Reshaping a minibinder for a dihydrofolate reductase family protein

Our starting design is a 94-residue minibinder with one strand and three helices, set against a dihydrofolate reductase family protein from Actinomycetes. Its strand pairs with target strands on both sides, while its helices rest on the surrounding surface. Every structure and every effect on binding here is a computer prediction, not a measurement.

The target: MAAWINARYPETLPTHIRKLVGLDGVPNQVFDTLVMGRGTYEPALDVPATSPYSHLRQYVVSSTLTIDDPTVRVETGDPVELVRRLKAEDTGLDIYLCGGGKPAASLLPEIDEIILKSYPVVAGAGIPMFSRRFQPTLFTPARRESFDNGAQVTWLTRG

The starting design: MRRRRISIEALEGLDNVFEPYDEYAEELERELDEFFREDLEEEEDPEKRIEIILDAIDVKSFIIYGANPTAEQRKRLYEEMRELDRELEELRRR

Each mutant makes several swaps in the binder and is compared with the parent sequence, the best design so far.

We begin with tyrosine in place of Ile6, tryptophan in place of Leu32 and phenylalanine in place of Arg74. Ile6 nestles among the target's Val83, Ile95, Leu97 and Ile111, Leu32 touches its Tyr119 and Val121, and Arg74 forms a salt bridge with its Asp46. By the model, this mutant is far less likely to bind. No reliable placement emerges, so we can only suspect crowding by the rings or the lost charge pair.

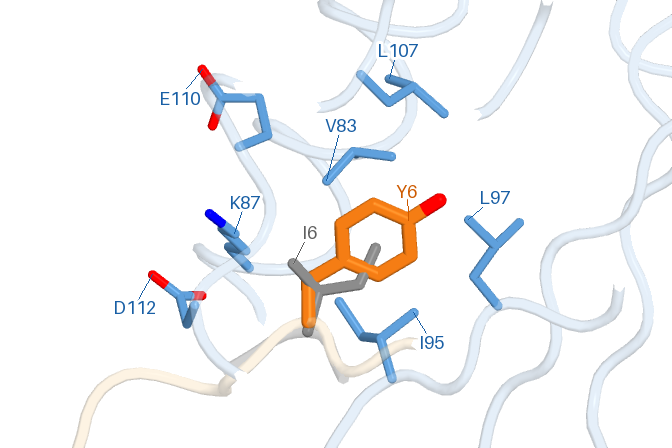
Tyrosine in place of Ile6 near target Val83, Ile95 and Leu97, with the old side chain gray, the new one orange and target residues blue. The close-ups each come from a single predicted structure, whose polar contacts are dashed; the text follows the consensus of the predictions, so the two can differ.

Now take glutamate in place of Phe36, methionine in place of Leu54, and histidine in place of both Ser61 and Tyr78. On the target, Phe36 touches Tyr119, Leu54 touches Ala3 and Val21, Ser61 grazes Pro14 and Ile17, and Tyr78 meets His16, Pro43, Asp46 and Val47. The model finds binding less likely. Met54 keeps its partners and His61 settles closer, but Glu36 hardly reaches Tyr119 and His78 retains only Asp46. Lost aromatic packing may outweigh the gain.

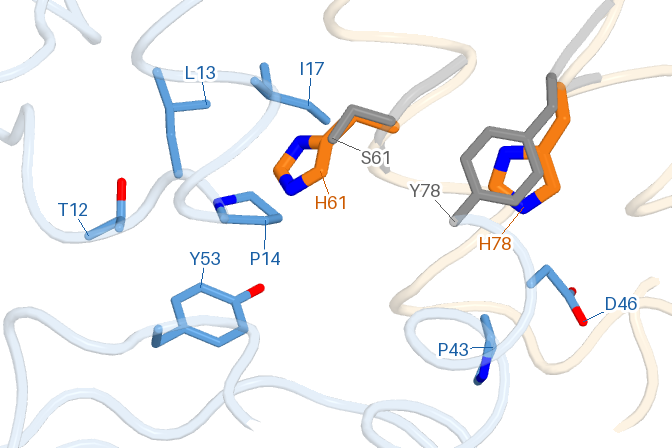
Histidine in place of Tyr78 and Ser61, with target Pro14, Ile17, Pro43 and Asp46.

Another mutant has tyrosine in place of Arg4, serine in place of Gly66 and lysine in place of Tyr78. Arg4 makes salt bridges to the target's Asp32 and Glu89 amid a web of hydrogen bonds, Gly66 skims its Gly100, and Tyr78 sits as before. Binding becomes far less likely in the model, which cannot place the binder with confidence. Losing the arginine's network is a plausible cause, though unproven.

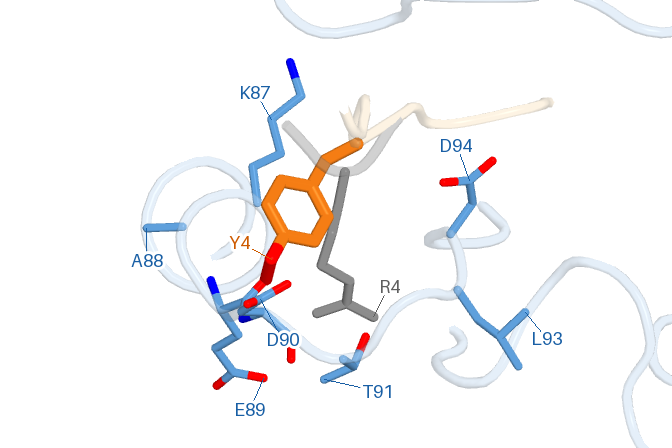
Tyrosine in place of Arg4, with target Lys87, Glu89 and Thr91.

Consider aspartate in place of Arg3, tyrosine in place of Glu12 and tyrosine in place of Phe35. Arg3 brushes the target's Lys87, Glu12 hydrogen-bonds to its Ser118, and Phe35 lies against its Pro120 and Asn149. This one is predicted to be less likely to bind. Tyr35 adds a hydrogen bond to the Asn149 backbone, but Tyr12 loses the one to Ser118, and the following binder loop gives up contacts. Those losses probably count for more.

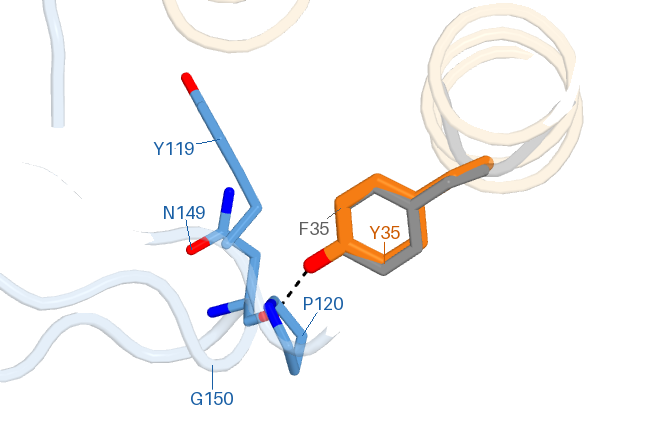
Tyrosine in place of Phe35, with target Tyr119, Pro120 and Asn149.

Next come threonine in place of Ile6, glutamate in place of Leu54, phenylalanine in place of Ile57 and methionine in place of Leu88. The first two occupy the hydrophobic sites we have seen; Ile57 touches the target's Leu20, and Leu88 only grazes it. The computed likelihood of binding falls. Phe57 adds target Ile17, and Thr6 gains hydrogen bonds but loses Val83 and Ile111, while Glu54 loses Val21. Polar groups seem poorly suited to these greasy patches.

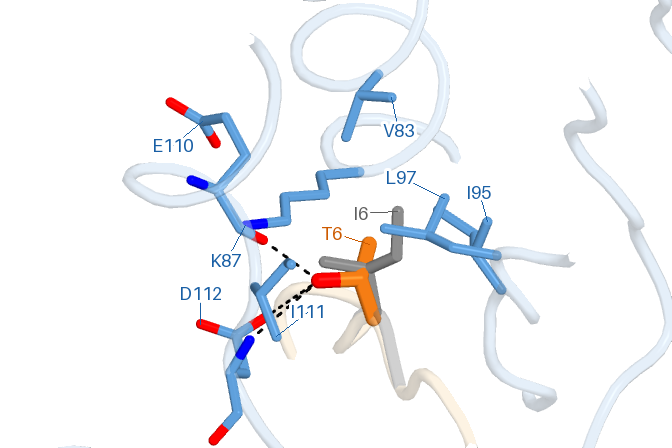
Threonine in place of Ile6, with target Val83, Ile95, Ile111 and Asp112.

Suppose we put glutamate in place of Arg5, glycine in place of Ala10 and phenylalanine in place of Leu54. Arg5 lies against the target's Asp112, Ala10 against its Met129, and Leu54 against its Ala3 and Val21. The model rates the mutant less likely to bind. Phe54 keeps both contacts, but Glu5 brings negative charge near Asp94 and Asp112, and Gly10 loses Met129. Repulsion and a more flexible strand could both contribute.

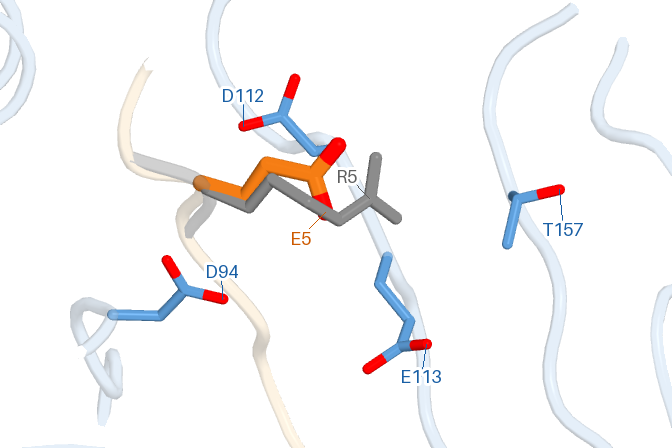
Glutamate in place of Arg5, with target Asp94, Asp112 and Glu113.

Here we have methionine in place of Glu9, proline in place of Val17, aspartate in place of Glu51 and glutamine in place of Gly66. On the target, Glu9 bonds with Tyr96 and Lys117, Val17 touches Gly100 and Gly101, and Gly66 skims Gly100; Glu51 has no lasting partner. By the model, the mutant is more likely to bind, and it becomes the parent sequence. Met9 trades its polar bonds for packing around target Ile5, Tyr9 and Ile115. Pro17 makes a backbone hydrogen bond with Gly101, Asp51 brushes Ala3, and Gln66 reaches Tyr96 and Cys98. Filling the space beside the old glycine may help, though no swap can claim the credit alone.

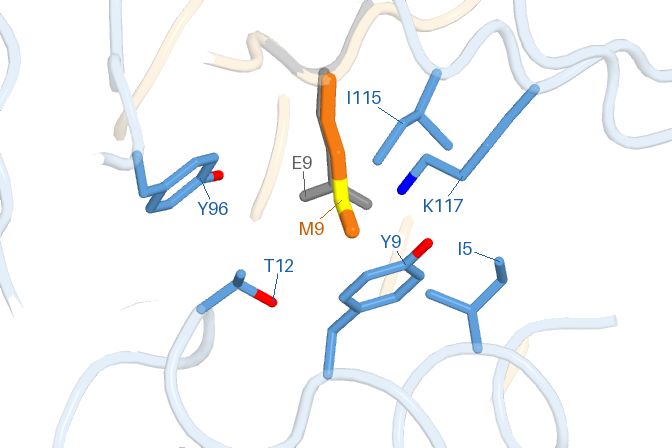
Methionine in place of Glu9, with target Ile5, Tyr9, Tyr96 and Lys117.

We then try glycine in place of Met1, valine in place of Ile6 and alanine in place of Leu28. The binder's Met1 now has no steady partner, Ile6 fills its hydrophobic pocket, and Leu28 touches the target's Val121. Binding is more likely in the model, so all three swaps are carried forward. Val6 keeps the strand pairing and most of the pocket, losing Val83, while Gly1 and Ala28 make no stable contact. Valine suits a strand, but the contacts do not explain the gain.

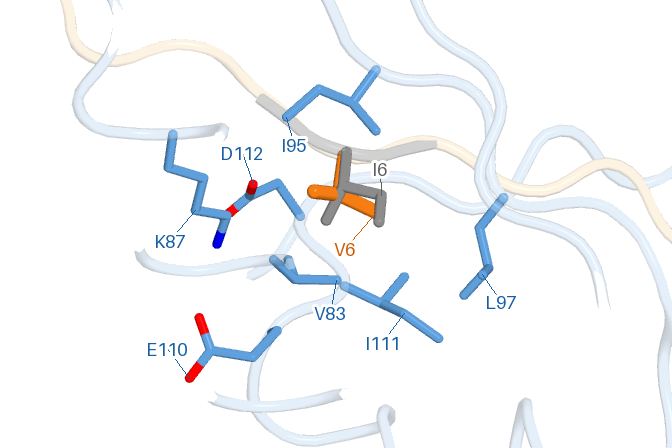
Valine in place of Ile6, with target Val83, Ile95, Leu97 and Ile111.

Take leucine in place of Arg4, serine in place of Arg5 and phenylalanine in place of Tyr78. Arg4 holds its polar network, Arg5 now pairs with the target's Glu113, and Tyr78 hydrogen-bonds to the backbone of its Pro43. The prediction makes this mutant far less likely to bind. Phe78 lacks that bond, and the strand slips by two residues: Leu4 enters the pocket Val6 occupied, and binder Arg2 takes over target Asp32. Arg4 may therefore help fix the strand's alignment.

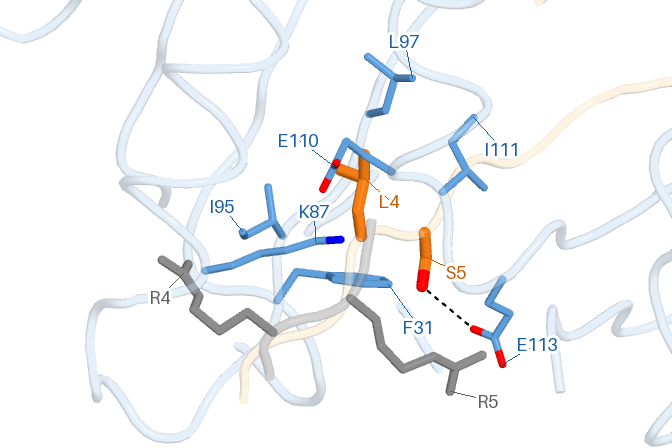
Leucine in place of Arg4 and serine in place of Arg5, with the old binder overlaid on the new pose near target Phe31, Ile95 and Leu97.

Now we put phenylalanine in place of Arg3, leucine in place of Ser7, serine in place of Ala10 and lysine in place of Leu32. On the target, Arg3 touches Lys87, Ser7 hydrogen-bonds to Glu113, Ala10 pairs with the backbone, and Leu32 spans Tyr119 and Val121. Modelled binding is far less likely. Phe3 and Leu7 add packing and Ser10 stays paired, but the Glu113 bond goes and Lys32 loses Tyr119. Perhaps position 7 needs to stay small and polar.

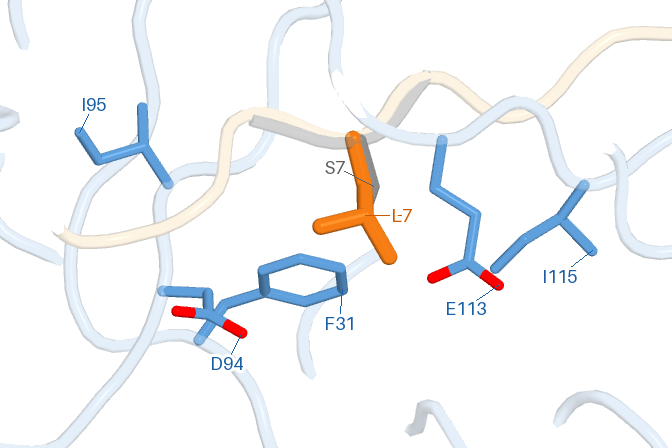
Leucine in place of Ser7, with target Phe31, Glu113 and Ile115.

Another set is proline in place of Asn16, leucine in place of Asp39 and isoleucine in place of Met81. Asn16 currently has no steady contact, Asp39 grazes the target's Asn149, and Met81 touches its Ile17. The mutant is about as likely to bind, by the model, and the parent sequence stays. Pro16 picks up target Phe130 while the others keep their partners, suggesting some tolerance here.

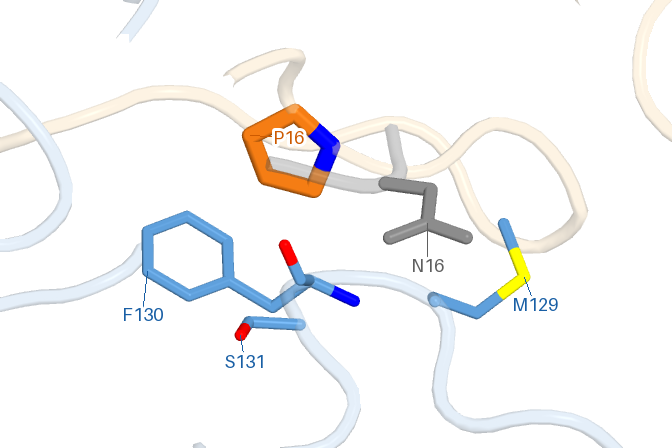
Proline in place of Asn16, with the old binder overlaid on the new pose near target Met129 and Phe130.

Consider asparagine in place of Pro17, isoleucine in place of Leu32, methionine in place of Ile57 and leucine in place of Ile64. On the target, Pro17 skims Gly101, Leu32 touches Tyr119 and Val121, Ile57 meets Leu20, and Ile64 meets Pro43. The model judges binding less likely. Asn17 remains loosely engaged and Met57 keeps Leu20, but Ile32 loses Tyr119 and Leu64 draws back from Pro43. Shape seems to matter even between isomers.

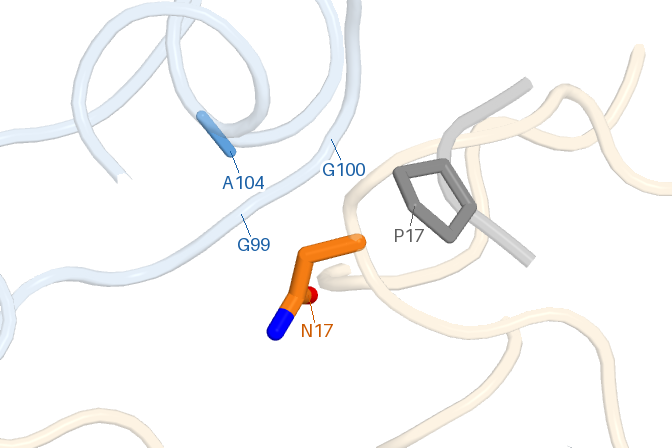
Asparagine in place of Pro17, with the old binder overlaid on the new pose near target Gly99, Gly100 and Ala104.

Then we have valine in place of Glu12, threonine in place of Leu32 and leucine in place of Tyr78. These residues respectively engage the target's Ser118, its Tyr119 and Val121, and its Pro43, Asp46 and Val47. This mutant comes out less likely to bind in the model. Val12 loses the hydrogen bond to Ser118, Thr32 misses Tyr119, and Leu78 scarcely reaches Asp46. The shorter side chains probably cannot span these gaps.

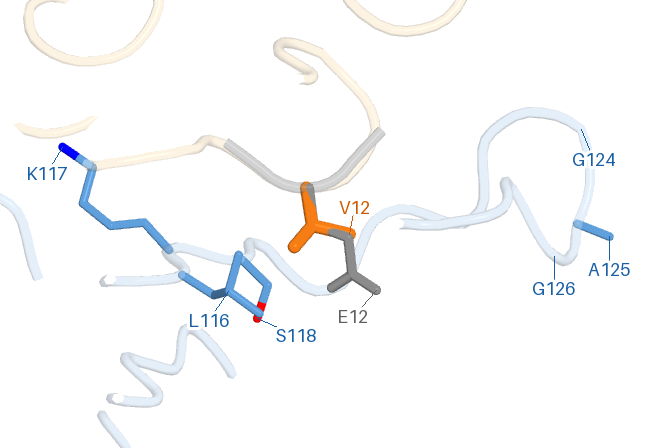
Valine in place of Glu12, with target Leu116, Lys117 and Ser118.

Next is asparagine in place of Leu32, with leucine in place of Asp85 and valine in place of Leu88. Leu32 has its usual partners, Asp85 touches the target's Leu20, and Leu88 brushes it. The predicted chance of binding drops. Leu85 keeps Leu20 and Val88 falls away, while Asn32 holds only Val121. Binder Leu54 and Ile57 also lose contacts, so thinner hydrophobic packing may be responsible.

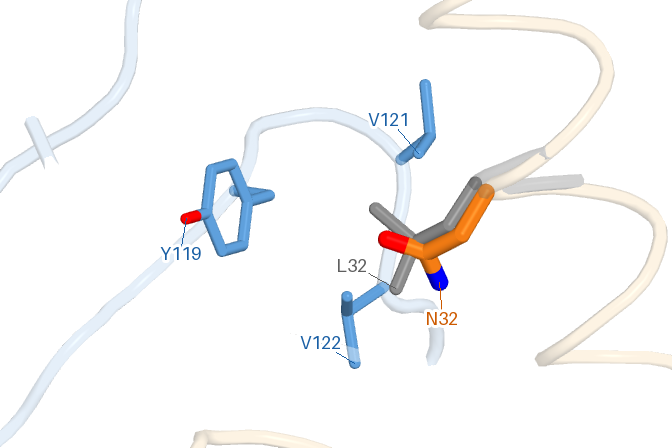
Asparagine in place of Leu32, with target Tyr119 and Val121.

Now try glutamate in place of Arg3, glutamate in place of Met9 and glycine in place of Phe18. Arg3 sits by the target's like-charged Lys87, Met9 packs around its Tyr96 and Ile115, and Phe18 no longer has a steady partner. The model makes this mutant more likely to bind, and it is our new parent sequence. Glu3 removes the like-charge pairing, Glu9 restores the bonds to Tyr96 and Lys117, and Gly18 skims Gly101. Better charge matching is a reasonable explanation, and the earlier gain may owe little to Met9.

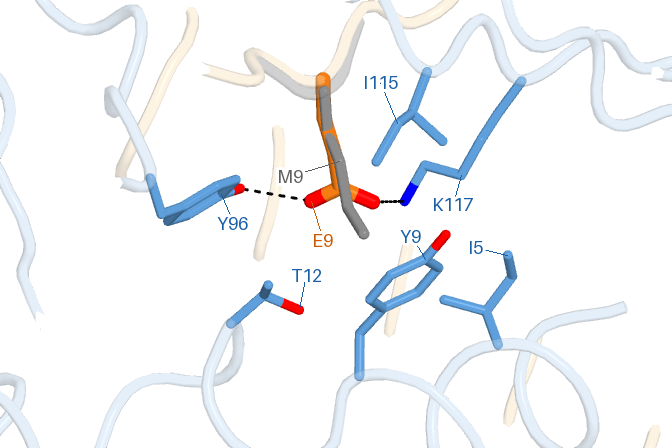
Glutamate in place of Met9, with target Tyr96, Ile115 and Lys117.

Take threonine in place of Leu32, phenylalanine in place of Tyr65 and tyrosine in place of Arg92. On the target, Leu32 touches Tyr119 and Val121, Tyr65 lies among Pro14, His16, Thr40, Pro43 and Ala44, and Arg92 hydrogen-bonds to the Val21 backbone. By the model, it is less likely to bind. Phe65 preserves its contacts, but Thr32 only grazes Val121 and Tyr92 disengages, which makes those two the likelier causes.

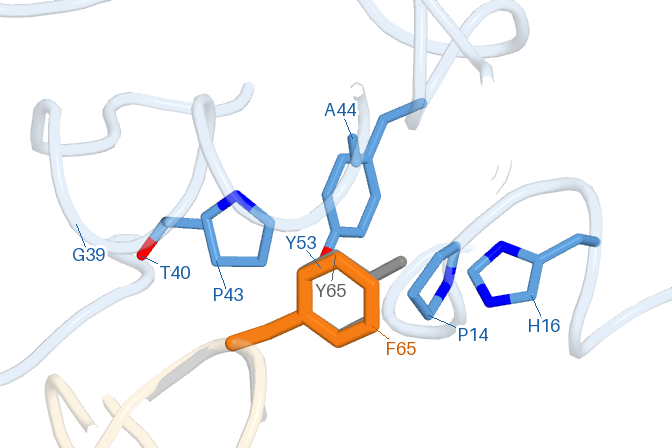
Phenylalanine in place of Tyr65, with target Pro14, His16, Thr40 and Pro43.

The best design overall carries Gly1, Glu3, Val6, Pro17, Gly18, Ala28, Asp51 and Gln66, with position 9 back at glutamate. By the model, it is far more likely to bind than the starting design, and its interface is confidently predicted.

Its sequence: GRERRVSIEALEGLDNPGEPYDEYAEEAERELDEFFREDLEEEEDPEKRIDIILDAIDVKSFIIYQANPTAEQRKRLYEEMRELDRELEELRRR

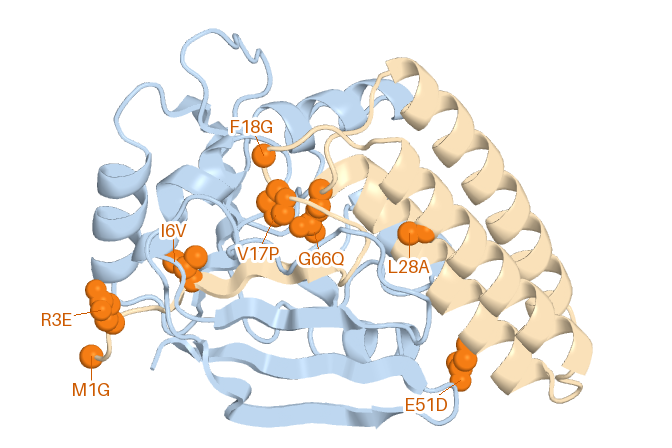
The final complex, with the target pale blue, the binder pale orange and side chains that differ from the start shown as orange spheres.

So what does this target want? Since the swaps always come in groups, these preferences are inferred. The predictions favor a binder strand paired on both edges and anchored by Arg4 at the target's Asp32 and Glu89. Along it, they favor valine or isoleucine at 6, a small polar serine at 7, and glutamates at 9 and 12 facing the target's Lys117 and Ser118. On the helices, they favor Leu32 and Phe36 against the target's Tyr119, hydrophobic residues at 54 and 57, an aromatic ring at 65, Gln66 reaching its Tyr96, and Arg74 and Tyr78 at its Asp46. They argue against bulky or polar residues at 6, negative charge at 5, and replacing Arg4, Leu32 or Tyr78.